Designing a small helical binder for rifampin ADP-ribosyltransferase

Our target is NAD(+)--rifampin ADP-ribosyltransferase, a bacterial enzyme that inactivates the antibiotic rifampin. The site combines helices bearing nonpolar and charged side chains with loops containing phenylalanine and proline.

Here is the target: MTYASAATGPYYHGTGAQLAVGDLLAPGFGSNFADRALAHIYFSGTLDAATWGCELAKGEGRERIYIVEPTGPFEDDPNLTDKKFPGNPTASYRSRAPLRIVGEVSTWEPHPPERLAEMKAHLARMEAEGGAEIID

And here is our starting binder, 68 residues in four helices: MEDLIKLMKFLKDNPEKAQKFATFMLNDPEELKELIKELEGMVGMSVETLEKLGEKLLYEFVYAIALQ

Predicted starting complex, target first:
Amino acid sequence: MTYASAATGPYYHGTGAQLAVGDLLAPGFGSNFADRALAHIYFSGTLDAATWGCELAKGEGRERIYIVEPTGPFEDDPNLTDKKFPGNPTASYRSRAPLRIVGEVSTWEPHPPERLAEMKAHLARMEAEGGAEIID
Amino acid sequence: MEDLIKLMKFLKDNPEKAQKFATFMLNDPEELKELIKELEGMVGMSVETLEKLGEKLLYEFVYAIALQ
Repeated sequence: MTYASAATGPYYHGTGAQLAVGDLLAPGFGSNFADRALAHIYFSGTLDAATWGCELAKGEGRERIYIVEPTGPFEDDPNLTDKKFPGNPTASYRSRAPLRIVGEVSTWEPHPPERLAEMKAHLARMEAEGGAEIID
Repeated sequence: MEDLIKLMKFLKDNPEKAQKFATFMLNDPEELKELIKELEGMVGMSVETLEKLGEKLLYEFVYAIALQ
């Protein structure tokens, strides 16, 4: 359940997919870490989170960060808030309703290549060890 | 781990520091190092322990983000 006073935008979604203004981004779109469709579509109010999102997306598509708007109710992402870390410092959210693409971030700061490579290696180790529990 | 629980309790009681910790953890490792030095005396943990916890939290955060 989203508290309307806490979240006003802008919102972002990082991906490797080529999308157009007006497109809808439905739950389950773009997940690369599980063999199952997610029940929610995830987005953030921070470029920091969206940058990781596009850089870690699987596949061969060019990294992109879209500006999105939710089309229905949304809530804090439980994997990144309160129970896992106090508050919602990354401004991370999820919805059962699609997001609408309203624009694309034209300039964003990629992580240094060595930092990204280290992160990918660590995520691969986490996955080999059975992964982390994800709340969806 | 009791150290992680102690850190989480401190950050819950100090939301401005929690915001900085998360932001620097994701975006600015050098600022995180400076914040960790400040936190050492406040939380009662060594810089080394805080750095290890920060790494663990970073990887868990990014793992969750990557499943989007």

Every structure is predicted, and every verdict on binding is computed from those structures rather than measured. We compare each mutant with the incumbent, the best design so far.

1. We begin with A18F and Q19A in the binder's second helix. Ala18 touches the target's Phe85, while Gln19 rests on the target's Pro89 and hydrogen-bonds to its backbone. When both substitutions are introduced, the predicted complex is weaker. Phe18 reaches target Phe85, Pro86 and Pro89, but the hydrogen bond disappears and binder Leu11 and Phe21 leave that loop. The new ring may simply displace its neighbours.

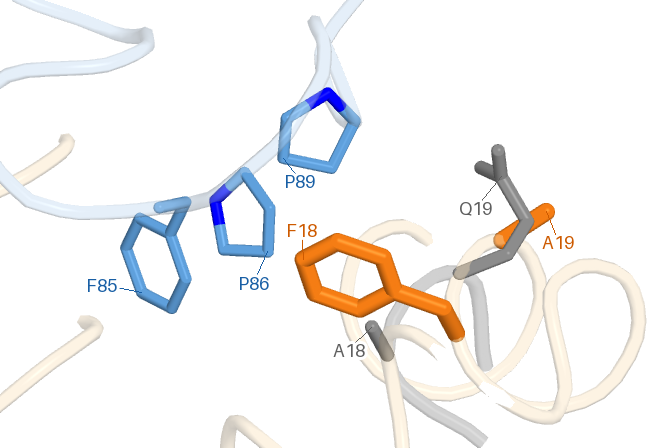
A18F and Q19A beside target Phe85, Pro86 and Pro89, with old side chains gray, new ones orange and target residues blue. Dashes in these pictures mark polar contacts in a single prediction; the discussion ignores those that don't recur across predictions.

2. L26R changes a second-helix leucine whose backbone hydrogen-bonds to target Trp52 and Arg115. The expected effect on affinity is detrimental. Arg26 keeps those bonds and adds a salt bridge to target Asp48, but binder Phe21 and Phe61 lose target Phe85, and Gln19 loses its hydrogen bond. The charge pair apparently cannot repay those losses.

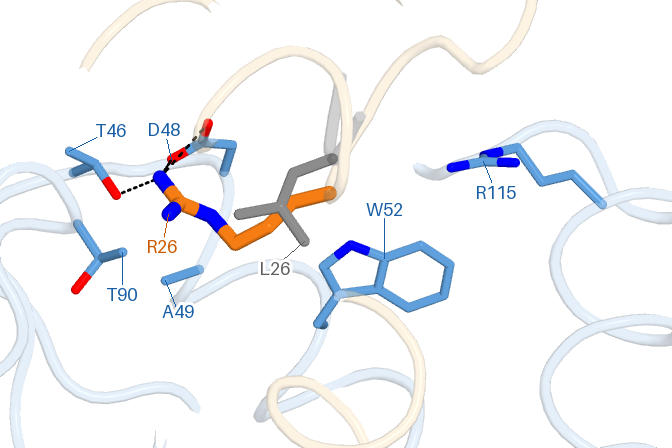
L26R with target Asp48, Trp52 and Arg115.

3. L26A shortens that same leucine, and Q68E charges the binder's last residue, which lies against target Tyr42. Carrying both, the modelled complex appears far less stable than the incumbent. No reliable binding arrangement emerges, so contacts cannot tell us why.

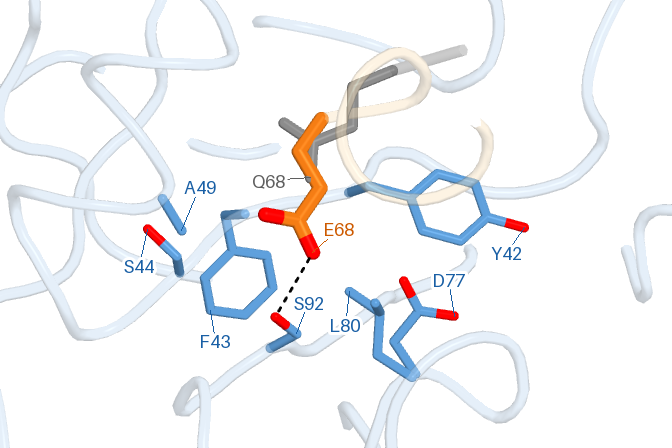
Q68E near target Tyr42, Asp77 and Leu80.

4. Q19E alters the glutamine bonded to target Pro89, and L58Q a fourth-helix leucine resting on target Met119. Of the two designs, the better predicted binder is the incumbent. Gln58 still meets Met119, but Glu19 only grazes Pro89. Both the lost hydrogen bond and a polar amide against methionine could contribute.

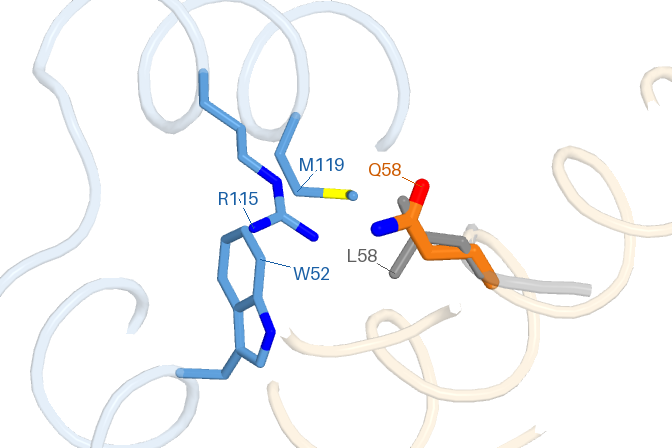
L58Q with target Trp52, Arg115 and Met119.

5. A64P replaces a fourth-helix alanine that touches target Leu80. When it is introduced, the predicted complex is tighter, and this mutant becomes the incumbent. Pro64 meets both Asn79 and Leu80 of the target. Proline usually strains a helix, but this near the chain's end the cost may be small, leaving its ring to fill space against the target loop.

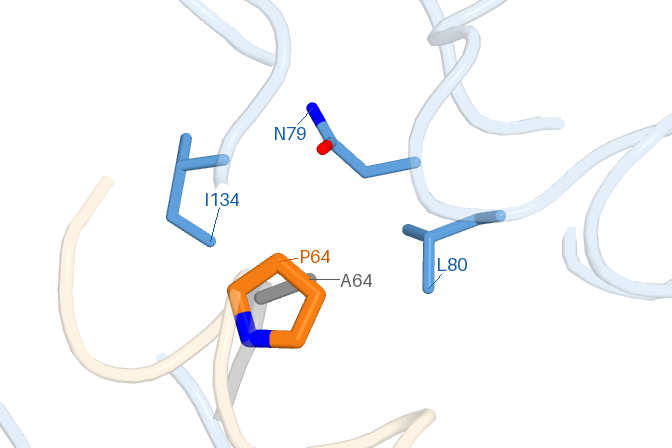
A64P with target Asn79, Leu80 and Ile134.

6. F21W and A22W enlarge second-helix neighbours that touch target Phe85, with Ala22 also meeting target Pro89. The expected effect on affinity is strongly detrimental. Trp22 keeps its partners and hydrogen-bonds to the target's Pro86 backbone, but Trp21 has no lasting contact and binder Gln19 leaves Pro89. Crowding seems likely, though we cannot blame either ring alone.

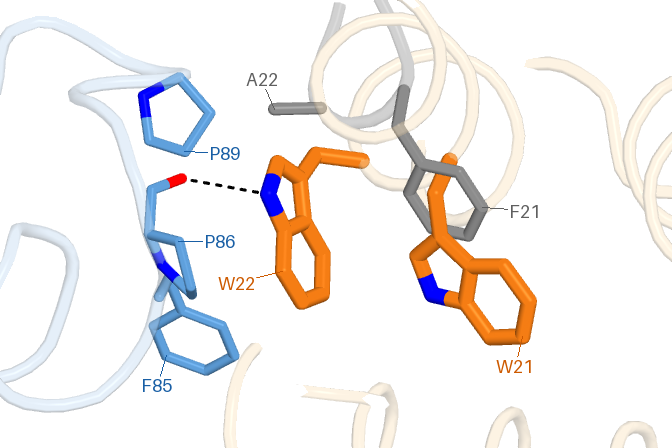
F21W and A22W beside target Phe85, Pro86 and Pro89.

7. F21H changes only binder Phe21, a partner of target Phe85. Carrying it, the modelled complex appears less stable than the incumbent. His21 scarcely reaches Phe85. Since tryptophan also lost this contact, phenylalanine's particular shape and nonpolar face probably suit the spot.

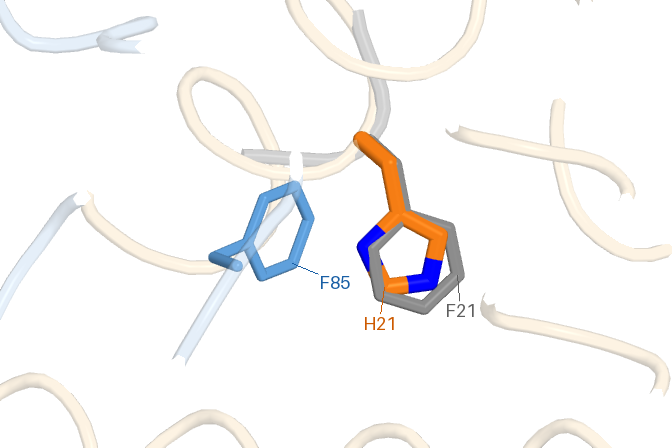
F21H beside target Phe85.

8. A22Y changes only binder Ala22, which sits against target Phe85 and Pro89. Of the two designs, the incumbent is predicted to bind far better. Tyr22 retains both partners, but binder Met8 loses Phe85. As with tryptophan, a large ring here may disturb the close fit around the target loop.

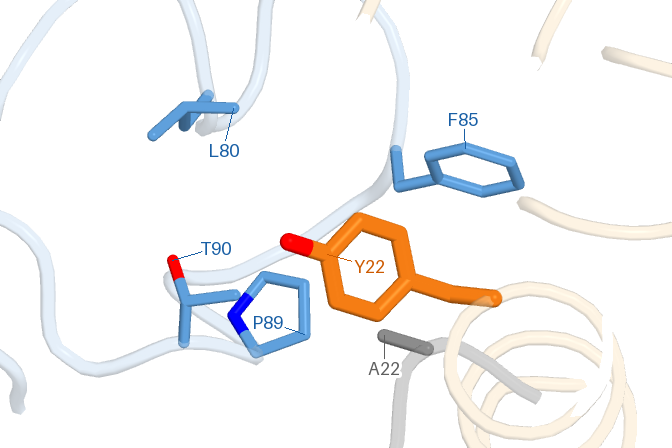
A22Y with target Leu80, Phe85, Pro89 and Thr90.

9. I65V trims a fourth-helix isoleucine lying against target Ala49, Trp52 and Leu80. With valine introduced, the predicted complex is much weaker. Val65 no longer reaches Ala49, and binder Met8 loses target Phe85. Removing a single carbon probably leaves a gap in a snug hydrophobic pocket.

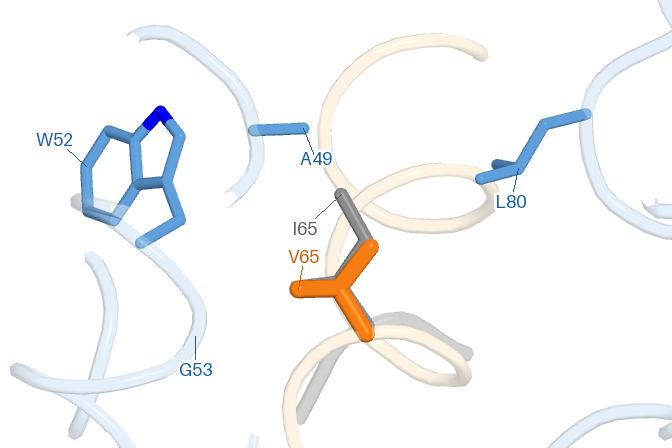
I65V among target Ala49, Trp52, Gly53 and Leu80.

10. L11F takes us to the first helix, where Leu11 touches target Phe85 and Pro86. The expected effect on affinity is detrimental. Phe11 has the same partners, so the contacts leave this result unexplained.

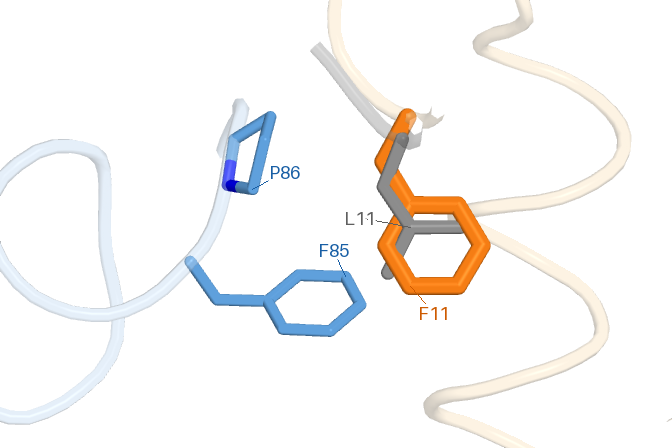
L11F beside target Phe85 and Pro86.

11. F61L and P64V both fall in the fourth helix. Phe61 touches target Leu80, Phe85 and Thr90, and Pro64 touches target Asn79 and Leu80. Carrying the pair, the modelled complex appears far less stable than the incumbent. Val64 keeps proline's partners, but Leu61 retains only Leu80, and binder Tyr63 loses target Ile134. Losing the aromatic ring's reach may outweigh contacts gained elsewhere, though removing proline could also matter.

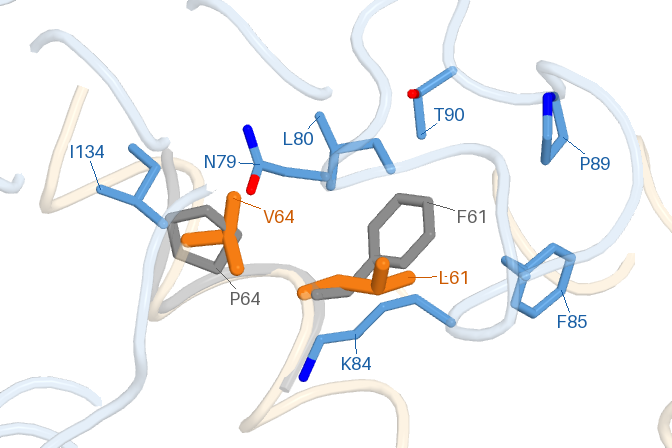
F61L and P64V with target Asn79, Leu80, Phe85 and Thr90.

12. A66G removes a fourth-helix methyl group that touches target Leu56. Of the two designs, neither is the better predicted binder, so the incumbent stays. Gly66 trades that contact for a backbone hydrogen bond to target Asn32, and binder Tyr59 gains a hydrogen bond to target Glu118. Gains and losses may roughly cancel.

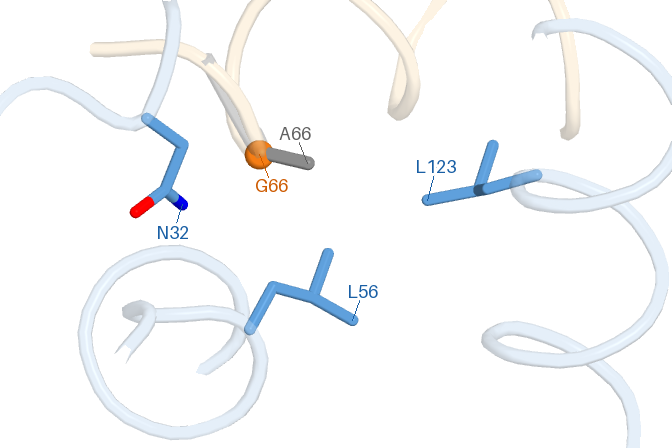
A66G with target Asn32, Leu56 and Leu123.

13. D28W changes a binder loop residue with no lasting target contact, and Y63W changes a fourth-helix tyrosine. Tyr63 nestles among target Leu123, Met126, Gly131, Ala132 and Ile134, hydrogen-bonding to Glu127 and the Ala132 backbone. When both are introduced, the predicted complex is much weaker. The binder cannot be placed reliably. Tryptophan may not fit the tyrosine's pocket, but we cannot separate that from D28W.

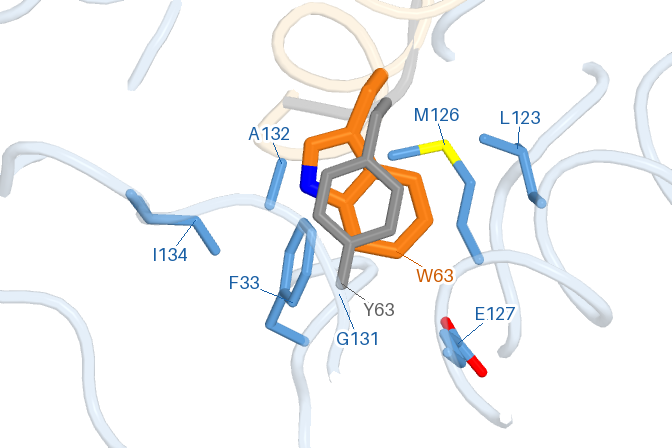
Y63W among target Leu123, Met126, Glu127 and Ile134.

14. M25F replaces a second-helix methionine whose backbone hydrogen-bonds to target Arg115. The expected effect on affinity is strongly detrimental. That bond survives, while binder Asn27 loses its hydrogen bond to target His111 and binder Ala18 picks up target Pro86. These shifts hardly explain so large a drop; perhaps the rigid ring disturbs the binder's own packing.

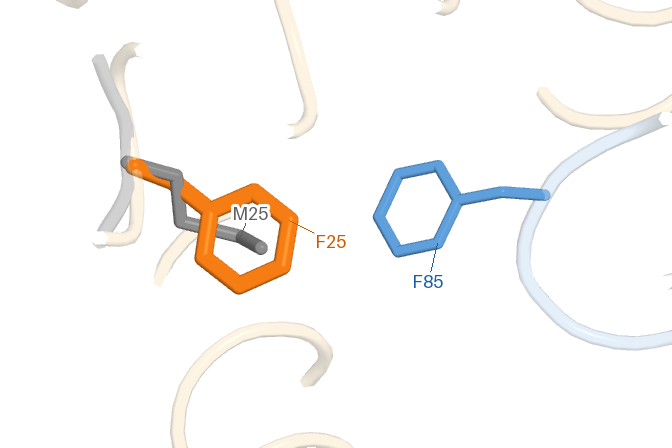
M25F near target Phe85.

15. Q19Y and L26K return to the second helix. In the incumbent, Gln19 bonds to target Pro89, while Leu26 leans on target Trp52 and makes backbone hydrogen bonds to Trp52, His111 and Arg115. Carrying both substitutions, the modelled complex appears far less stable. Tyr19 touches Pro89 and Lys26 touches target Asp48, but those hydrogen bonds vanish, as do binder Asn27's bonds to Asp48 and His111. Losing this polar network is the likely cost.

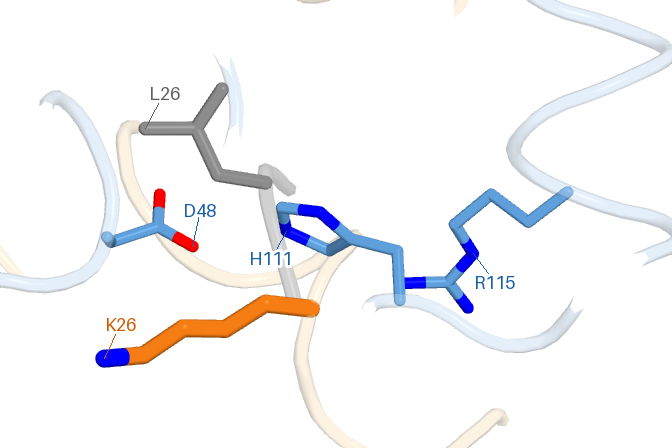
L26K with target Asp48, His111 and Arg115, the old binder overlaid on the new pose.

16. M1S changes the binder's first residue, which has no lasting target contact, and L67R a fourth-helix leucine touching target Ile134. Of the two designs, the better predicted binder is the mutant, so both substitutions carry forward. Arg67 keeps Ile134, adds target Phe33 and forms a salt bridge with target Glu127, while Ser1 stays uninvolved. Arginine's long stem and charged tip plausibly suit this mixed surface, though it is never tested alone.

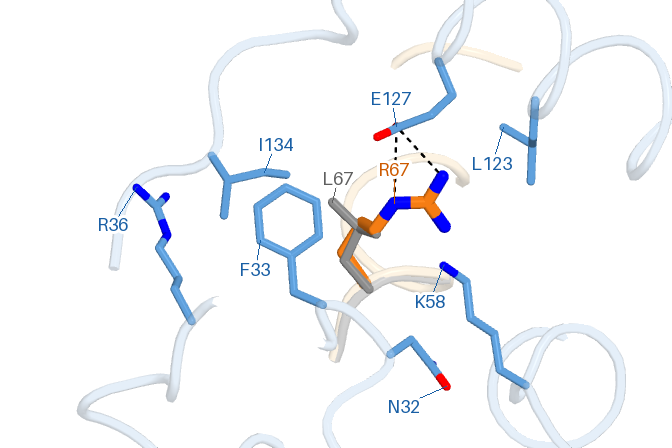
L67R with target Phe33, Glu127 and Ile134.

17. L58M changes the leucine on target Met119, and Q68P the terminal glutamine, which now touches target Tyr42 and hydrogen-bonds to target Asp77. When both are introduced, predicted binding is about the same, and the incumbent stays. Met58 keeps Met119, whereas Pro68 merely brushes target Leu38. The terminal contacts may be dispensable, unless methionine compensates for them.

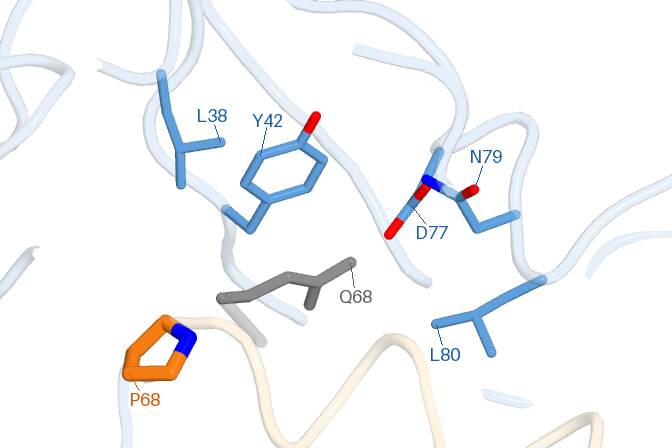
Q68P near target Leu38, Tyr42 and Asp77.

18. Y59T and F61L shrink two fourth-helix aromatics. Tyr59 touches target Met119 and His122, and Phe61 spans target Leu80, Phe85 and Thr90. The expected effect on affinity is detrimental. Thr59 loses Met119, and Leu61 loses Thr90, as it did before. The smaller side chains probably cover less of the target, though their shares of the loss are unknown.

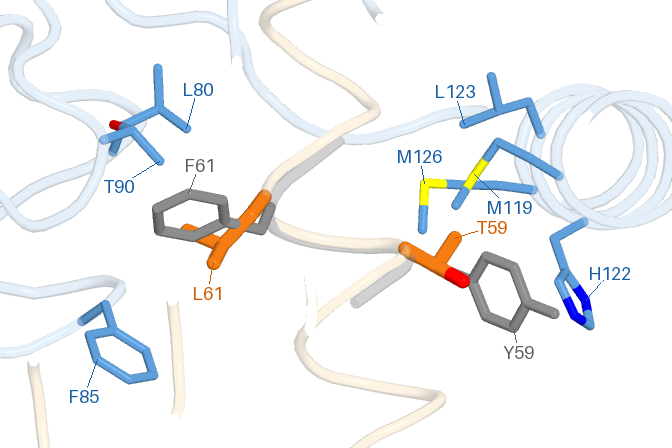
Y59T and F61L with target Leu80, Phe85, Thr90, Met119 and His122.

The best design overall is mutant 16, which carries M1S, A64P and L67R. It has a confidently modelled interface and is predicted to bind far better than the start.

Its sequence is: SEDLIKLMKFLKDNPEKAQKFATFMLNDPEELKELIKELEGMVGMSVETLEKLGEKLLYEFVYPIARQ

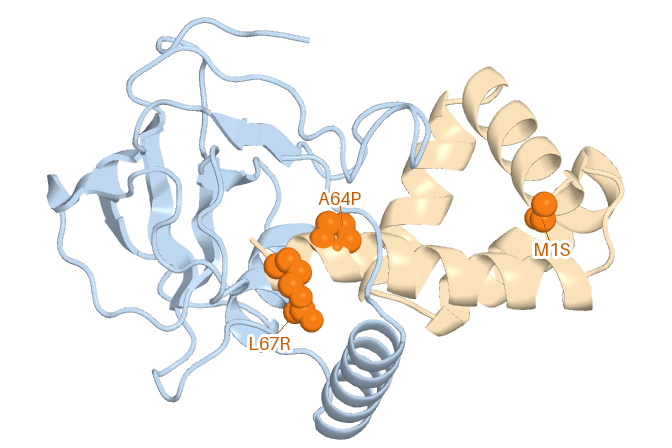
The whole final complex, with the target pale blue, the binder pale orange and side chains that differ from the start as orange spheres.

So what does this target want? Along the binder's fourth helix, the predictions favor full nonpolar coverage. The clearest case is Ile65 against target Ala49, Trp52 and Leu80. Paired substitutions also suggest keeping aromatic Tyr59 and Phe61, and Tyr63 with its hydrogen bond to target Glu127. Proline is favored at binder position 64, beside target Asn79, and probably arginine at 67, where it can combine packing with a salt bridge.

Around target Phe85 and Pro89, the predictions favor the binder's existing fit: Leu11, Phe21, a small Ala22 and a hydrogen-bonding Gln19. They also favor keeping binder Met25 and Leu26, whose backbones join Asn27 in a polar network with target Asp48, Trp52, His111 and Arg115. Binder positions 66 and 68, and position 58 if kept nonpolar, appear to allow some change. The predictions argue against adding bulky rings around target Phe85, placing a positive charge at binder position 26, or trimming the large side chains that anchor the fourth helix.